# Designing a minibinder against a polyketide cyclase/dehydrase

The target is a polyketide cyclase/dehydrase, or one domain of it: MKEVRTEIEINAPPERVWQLLTDFASFPLWNPFIRKASGEPRKGAQLEVYLQPSGAKGMTFRPKVLKAEPARELRWLGHFLIPGLFDGEHIFTIEPLGAGRVRFVQREIFTGILVPLFVRWLGKDTRRGFEEMNRALKLRAEH

The starting binder has 77 residues: QNLFAFYNSKERKHAVRYIARIIRRFKASGDKSAKVKALIKTLKQIIIMLRQMLADAGDGGDDDINNLDDVFADDDD

Modelled complex:
Amino acid sequence: MKEVRTEIEINAPPERVWQLLTDFASFPLWNPFIRKASGEPRKGAQLEVYLQPSGAKGMTFRPKVLKAEPARELRWLGHFLIPGLFDGEHIFTIEPLGAGRVRFVQREIFTGILVPLFVRWLGKDTRRGFEEMNRALKLRAEH
Amino acid sequence: QNLFAFYNSKERKHAVRYIARIIRRFKASGDKSAKVKALIKTLKQIIIMLRQMLADAGDGGDDDINNLDDVFADDDD
Repeated sequence: MKEVRTEIEINAPPERVWQLLTDFASFPLWNPFIRKASGEPRKGAQLEVYLQPSGAKGMTFRPKVLKAEPARELRWLGHFLIPGLFDGEHIFTIEPLGAGRVRFVQREIFTGILVPLFVRWLGKDTRRGFEEMNRALKLRAEH
Repeated sequence: QNLFAFYNSKERKHAVRYIARIIRRFKASGDKSAKVKALIKTLKQIIIMLRQMLADAGDGGDDDINNLDDVFADDDD
């Protein structure tokens, strides 16, 4: 099991951050990591997402939404080939800080028998992608 | 989509050795569940793909990645 966790403070209300996070059609305009996404941000929905950190090749995943709590949490789970080989749980958390501010937390939990082959490589690219997305979300939410 | 497309030949050889070890562990465990059988089948296909990529790159000469008869043996007979 391997986890990548990032956070950023955003000077915007939780509802504003949620609106931007779940407006998947706009991702190609601003999101430097999740370059395309489609589907419903609703528990049980199957999404299609295209992940491409800067300086890396992109990959398409079809994760299932595990949780979509408005203005609080969006969580989805995907796998490579079949479940149990290499699975990724992607978690977006919006923590209200008061006064129109939030802490935005982005996490990925990697599980599966192939994780040791990929952890050195994907962990670094995943962290960079998260940090780039976090900064872009902050900029868009604050302006 | 191929997660191994970004590997160099050393990384691909390491992946073959790692996956072969996993398959041997599953076989030794005696676990006959449908989940484990599907994992073994998929892992064998990944090894076949990696060995083809190594051969295409001119790097497929190592004995320990080519002598995997025990890995590919069918346990269902």

The site on the target is largely hydrophobic. It includes a stretch from Phe80 to Phe86, another from Ile113 to Trp121, and Lys57, Met59 and Thr60. The binder meets it with an N-terminal loop and two helices, and every change is made in the binder.

All structures here are models, and the effects on binding are computed estimates that no experiment has tested.

## Step 1

Problem: What does A15P do in the binder's first helix?

Solution: The change is predicted to be strongly deleterious. Ala15 rests against the target's Leu117, but with proline the complex has no reliable model. Proline lacks a backbone amide hydrogen and may distort the helix. The starting design remains the running best.

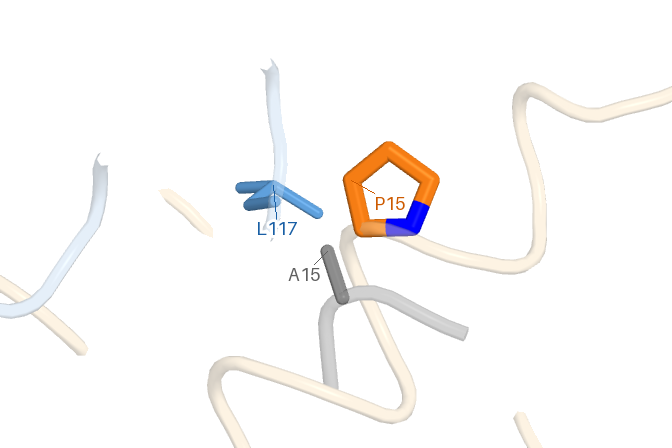
A15P beside the target's Leu117, with the old side chain gray, the new one orange and target residues blue. The close-ups each come from a single predicted structure, whose polar contacts are dashed; only those that persist from model to model count as bonds in the text.

## Step 2

Problem: How does the binder's loop respond to F4L with F6M?

Solution: The pair is computed to be highly unfavorable and is dropped. Phe4 lies against the target's Leu117 and Phe118, and Phe6 against its Lys57 and Trp121. Without these rings the binder's placement becomes uncertain, though neither change can be singled out.

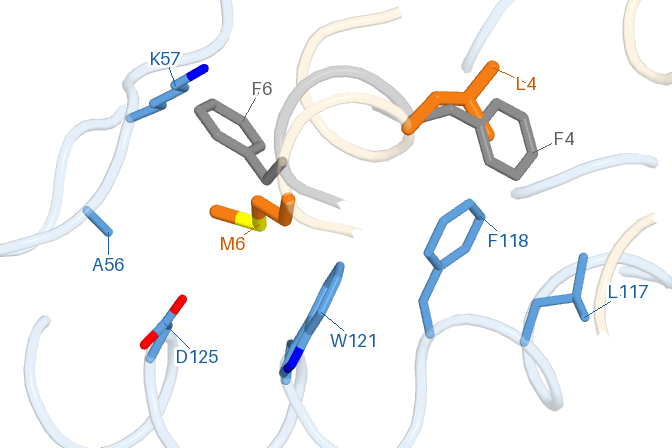
F4L and F6M near the target's Lys57, Leu117, Phe118 and Trp121.

## Step 3

Problem: What follows from F26M in the first helix?

Solution: It is predicted to be neutral and is not adopted. Phe26 packs against the target's Ile113, which methionine only grazes. A flexible hydrophobic side chain apparently suffices here.

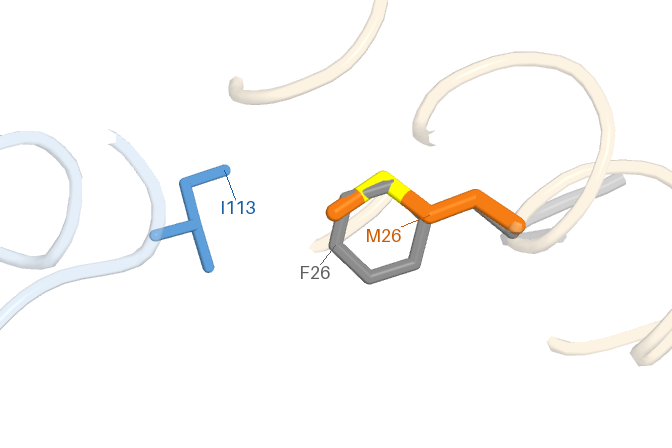
F26M beside the target's Ile113.

## Step 4

Problem: What happens when L3V in the loop accompanies L43R in the second helix?

Solution: Together they are predicted to be severely deleterious, and both are discarded. Leu3 nestles among the target's Met59, Phe80, Phe86 and Phe118, while Leu43 meets its Leu85 and Ile113. The variant finds no dependable position, perhaps through valine's shorter reach, arginine's charge among nonpolar groups, or both.

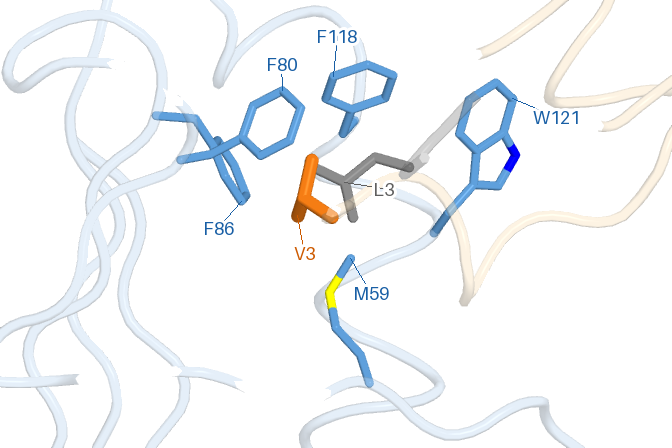
L3V among the target's Met59, Phe80, Phe86, Phe118 and Trp121.

## Step 5

Problem: How does the binder fare with Y7H in the loop and Y18R in the first helix?

Solution: This combination is computed to be very unfavorable and is set aside. His7 keeps the tyrosine's contact with the target's Phe118 and its hydrogen bond to the Leu117 backbone. Arg18 still lies on the target's Pro116 and Leu117, but loses the hydrogen bond to the Ile113 backbone. That loss may matter, though neither change is tested alone.

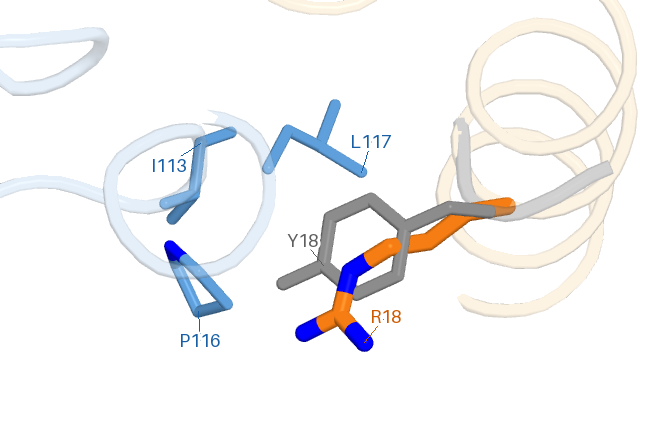
Y18R with the target's Ile113, Pro116 and Leu117.

## Step 6

Problem: What comes of F6G in the loop with T42H in the second helix?

Solution: The pair is computed to be favorable, and both changes enter the running best. Thr42 contacts the target's Leu81 and Leu85, and the larger histidine ring also reaches Ile82. Gly6 gives up the phenylalanine's packing on Lys57 and Trp121, and the binder's Leu3 slips away from the target's Phe86. Broader coverage by histidine or a freer loop could explain the gain; the credit cannot be divided.

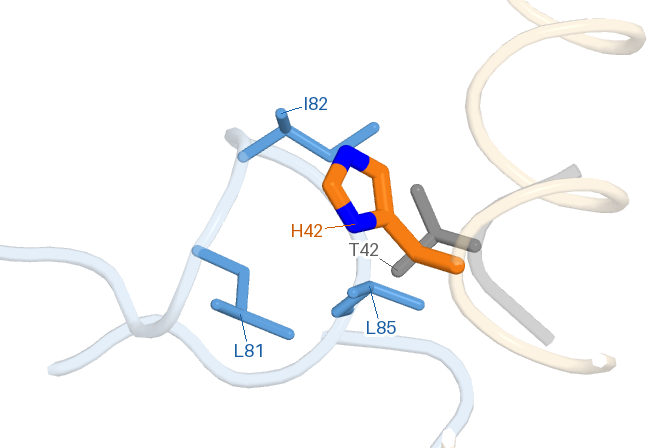
T42H against the target's Leu81, Ile82 and Leu85.

## Step 7

Problem: What is the effect of I19F in the first helix?

Solution: The effect is predicted to be strongly deleterious, so Ile19 stays. Isoleucine fits against the target's Leu114 and Leu117, whereas phenylalanine leaves the docking unresolved. Both are hydrophobic, which suggests that the ring is too bulky or poorly shaped.

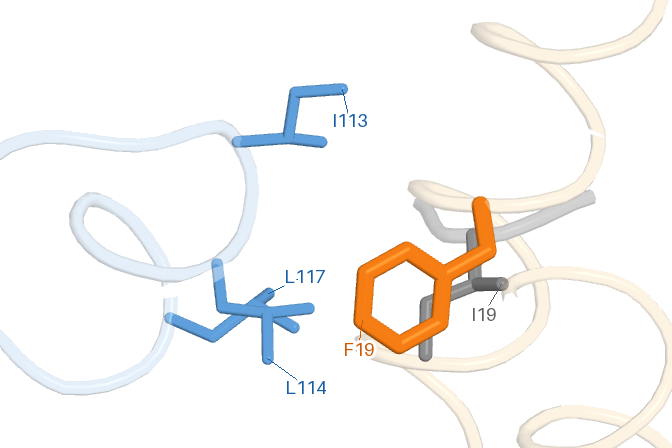
I19F near the target's Ile113, Leu114 and Leu117.

## Step 8

Problem: How does F4I play out in the loop?

Solution: It is computed to be highly unfavorable, and Phe4 is retained. Isoleucine still touches the target's Phe118 but no longer Leu117, and the binder's Gln1 loses its hydrogen bond to the target's Thr60 backbone. The broad ring probably helps seat the whole N-terminus.

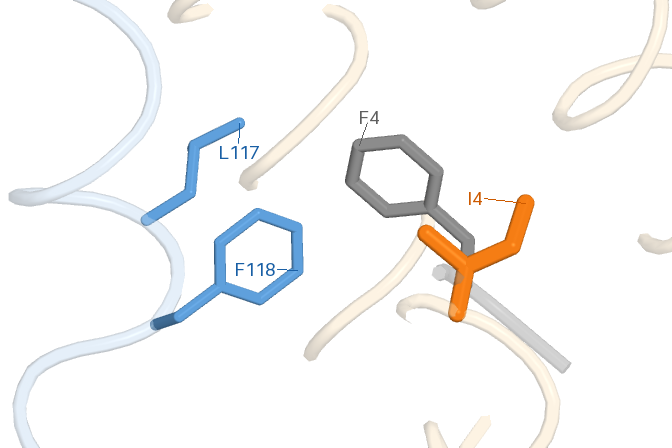
F4I beside the target's Leu117 and Phe118.

## Step 9

Problem: What does F26I do in the first helix?

Solution: This change is predicted to be markedly deleterious and is rejected. Unlike Phe26, isoleucine makes no lasting contact with the target's Ile113, which the binder's Leu39 now touches. Meanwhile the binder's Tyr7 loses its contact with the target's Trp121, and His42 loses Leu85. Since methionine was tolerated with little contact, isoleucine's branching near the backbone may be what disturbs the fit.

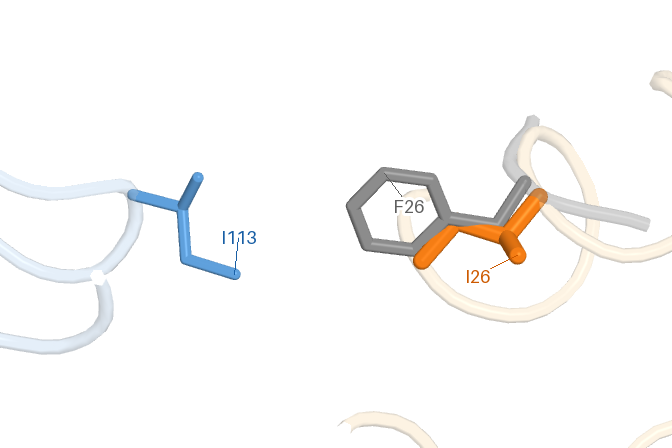
F26I and the target's Ile113.

## Step 10

Problem: What results from A15N and I46L, one in each helix?

Solution: The result is computed to be very unfavorable, and neither is kept. Ala15 sits on the target's Leu117, while Ile46 only brushes its Phe80, Leu81 and Leu114. The variant cannot be placed with confidence. A larger, polar asparagine may suit Leu117 poorly, but the leucine could also contribute.

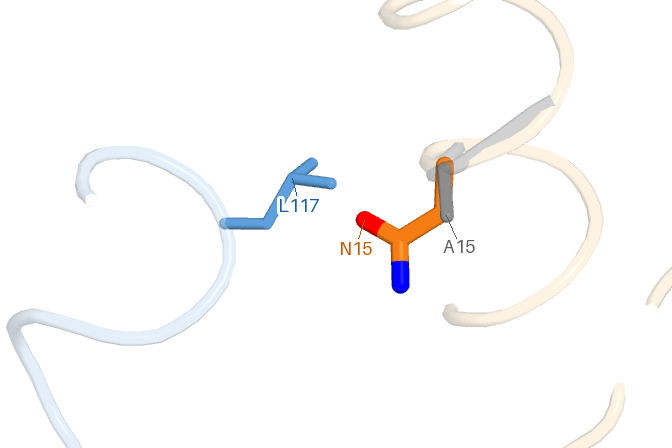
A15N near the target's Leu117, with the variant overlaid on the earlier design's pose.

## Step 11

Problem: How do Y18A in the first helix and H42M in the second affect the complex?

Solution: They are jointly predicted to be severely deleterious and go no further. Alanine removes the ring lying on the target's Pro116 and Leu117, along with the hydroxyl that can bond to Ile113. Methionine replaces the ring spanning the target's Leu81, Ile82 and Leu85. No convincing complex emerges, and either change could be responsible.

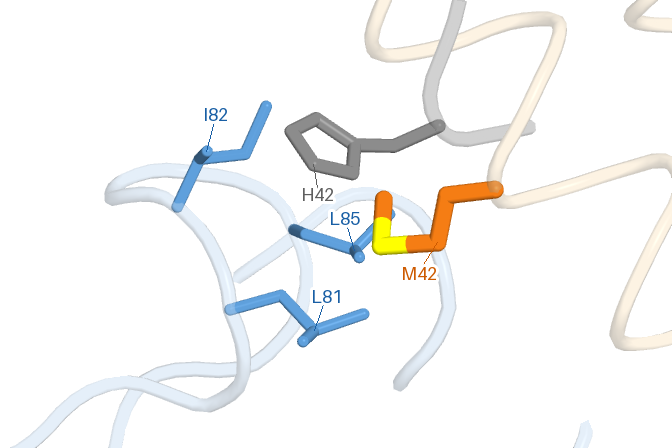
H42M with the target's Leu81, Ile82 and Leu85.

## Step 12

Problem: What happens with F4E in the loop?

Solution: Glutamate is computed to be strongly unfavorable, leaving the running best unchanged. Phe4 covers the target's Leu117 and Phe118, and without it the binder has no well-defined position. A carboxylate is costly to strip of water and probably cannot replace that nonpolar packing.

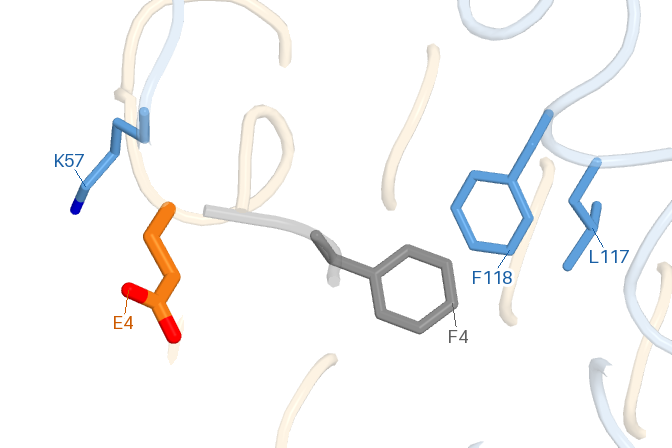
F4E near the target's Lys57, Leu117 and Phe118, superimposed on the earlier design's pose.

## Step 13

Problem: What do L3A and Y7R do together in the loop?

Solution: The pair is predicted to be highly deleterious and is discarded. Ala3 keeps the target's Phe118 but loses Met59 and Phe80. Arg7 keeps Trp121 but loses Phe118 and the hydrogen bond to Leu117. The binder's Gln1 also gives up its contact with the target's Met59 and its bond to Thr60. New packing between the binder's Glu11 and the target's Trp121 apparently cannot offset a loosened loop.

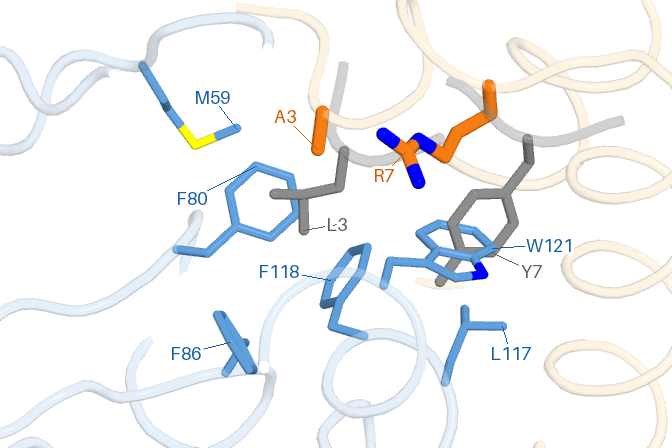
L3A and Y7R among the target's Met59, Phe80, Phe86, Leu117, Phe118 and Trp121.

## Step 14

Problem: What follows from H14M in the first helix and A38V in the second?

Solution: These changes are computed to be very unfavorable and are not carried forward. Before and after, position 14 only skims the target's Leu117 and position 38 its Ile82. The binder's His42 loses the target's Leu85, but the contacts do not really explain so large a drop.

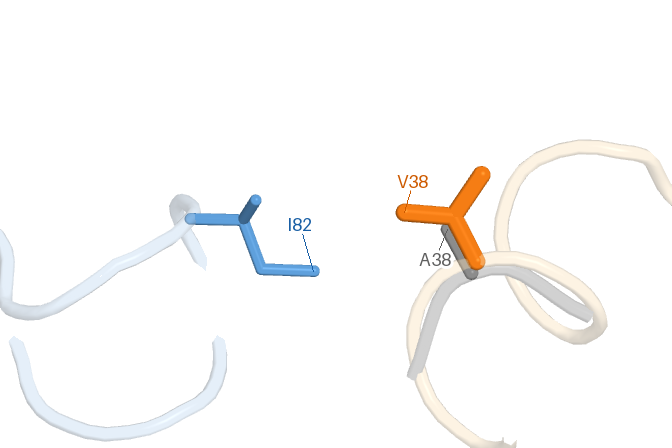
A38V beside the target's Ile82.

## Step 15

Problem: How does the design fare with A15R in the first helix and L39A in the second?

Solution: The combination is predicted to be strongly deleterious, so both are dropped. Ala15 contacts the target's Leu117, and Leu39 its Ile82 and Leu85; the variant yields no trustworthy arrangement. Arginine may crowd one contact while alanine hollows out the other.

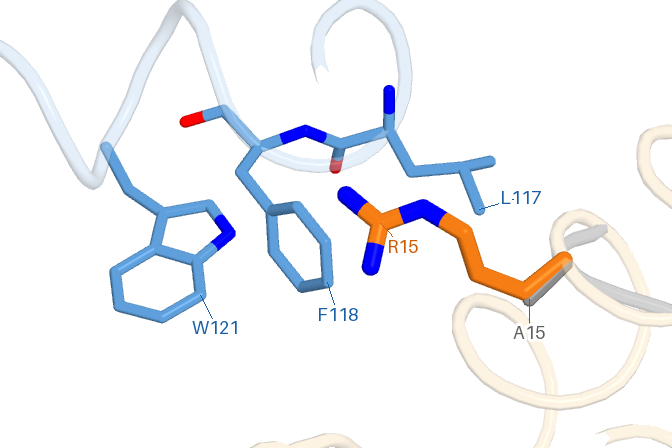
A15R near the target's Leu117, Phe118 and Trp121, overlaid on the earlier design's pose.

## Step 16

Problem: What comes of the neighboring changes Y18E and I19R in the first helix?

Solution: They are computed to be severely unfavorable, and the running best stands. Tyr18 and Ile19 together cover the target's Leu114, Pro116 and Leu117, with Tyr18 bonded to the Ile113 backbone. Their charged replacements leave the binding mode uncertain, plausibly because this patch offers no countercharge.

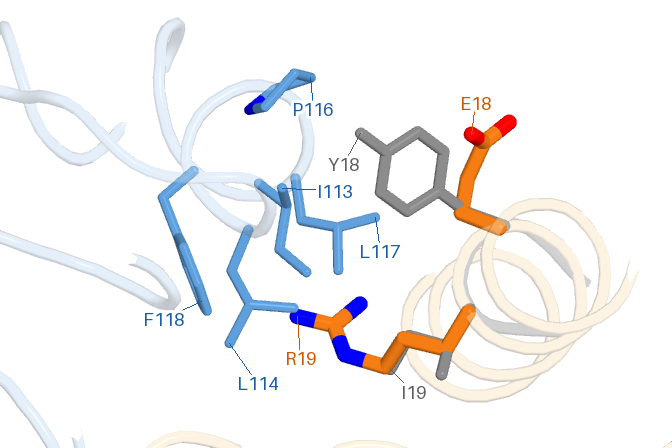
Y18E and I19R near the target's Ile113, Leu114, Pro116 and Leu117, superimposed on the earlier design's pose.

## Step 17

Problem: What does A15L do in the first helix?

Solution: Leucine is predicted to be highly deleterious, and Ala15 remains. Alanine's snug contact with the target's Leu117 gives way to an unreliable model. Leucine is nonpolar and suits helices, so lack of room is the likely cause, consistent with the proline, asparagine and arginine variants.

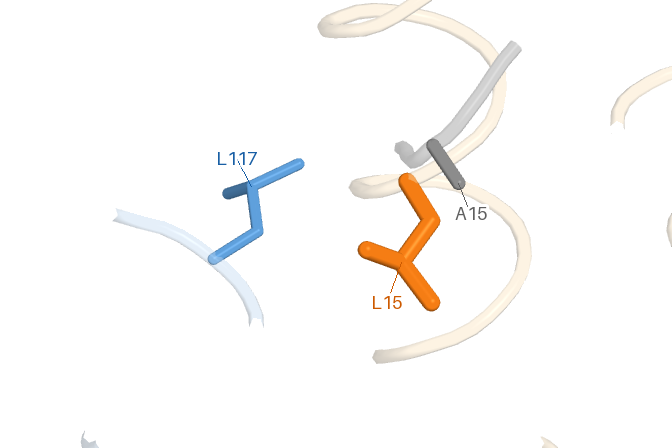
A15L beside the target's Leu117.

## Step 18

Problem: What is the effect of Y7F in the loop?

Solution: It is predicted to be beneficial and joins the running best. Phenylalanine gives up the tyrosine's hydrogen bond to the target's Leu117 backbone and packs on that residue instead, while keeping Phe118 and Trp121. The binder's Leu3 regains the target's Phe86, and Glu11 now lies against Trp121. Removing the hydroxyl may let the ring settle more comfortably among nonpolar neighbors.

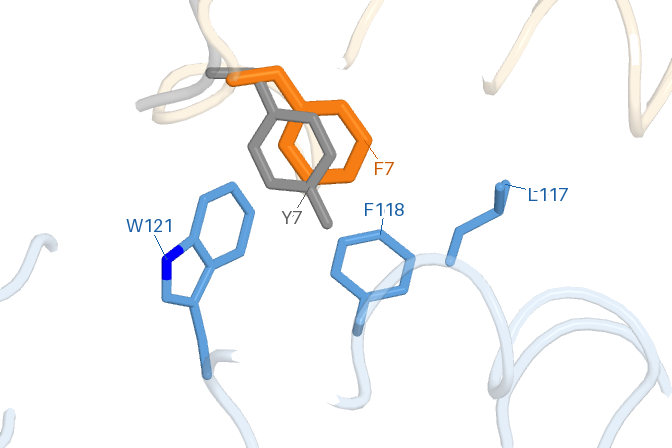
Y7F with the target's Leu117, Phe118 and Trp121.

## Step 19

Problem: What happens with S9N in the first helix?

Solution: The change is predicted to be neutral, and Ser9 is kept. Neither serine nor asparagine makes sustained contact with the target, so exchanging these small polar residues probably leaves the interface undisturbed.

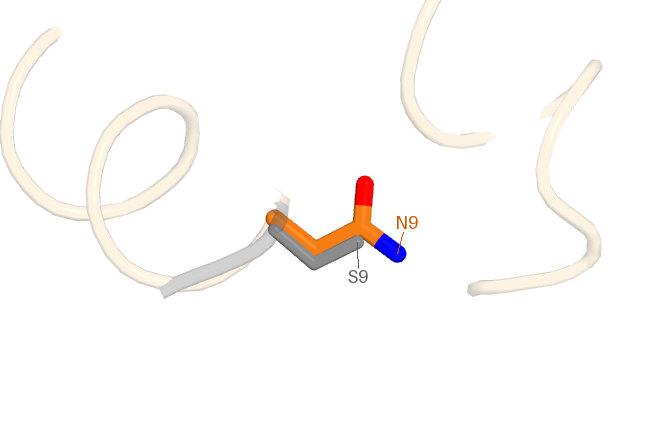
S9N, with no target residue close enough to be drawn.

## What this target wants

The best design overall carries F6G, T42H and Y7F: QNLFAGFNSKERKHAVRYIARIIRRFKASGDKSAKVKALIKHLKQIIIMLRQMLADAGDGGDDDINNLDDVFADDDD

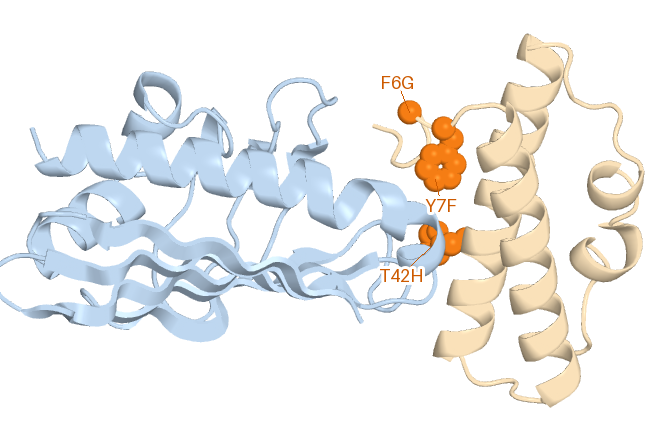
The whole final complex, with the target pale blue, the binder pale orange and side chains that differ from the start as orange spheres.

This design is computed to be far more favorable than the start, with a confidently modeled interface. That interface includes a salt bridge from the binder's Glu11 to the target's Arg120, and packing of Ala5 on the target's Lys57.

In the binder's loop, the predictions favor Leu3 in the target's Met59, Phe80 and Phe86 cluster, and phenylalanines at positions 4 and 7 over its Leu117 and Phe118. Gln1 adds a hydrogen bond to the target's Thr60 backbone.

In the helices, they favor a small alanine at 15, an aliphatic isoleucine at 19, and phenylalanine or methionine at 26. Tyr18, Leu39, His42 and Leu43 complete the interface, although evidence for these, as for Leu3, comes only from paired changes.

The predictions argue against proline or extra bulk at 15, a ring at 19, isoleucine at 4 or 26, and charges placed on the hydrophobic core of the site. Close nonpolar fit is what they favor most, even at the cost of a hydrogen bond at position 7.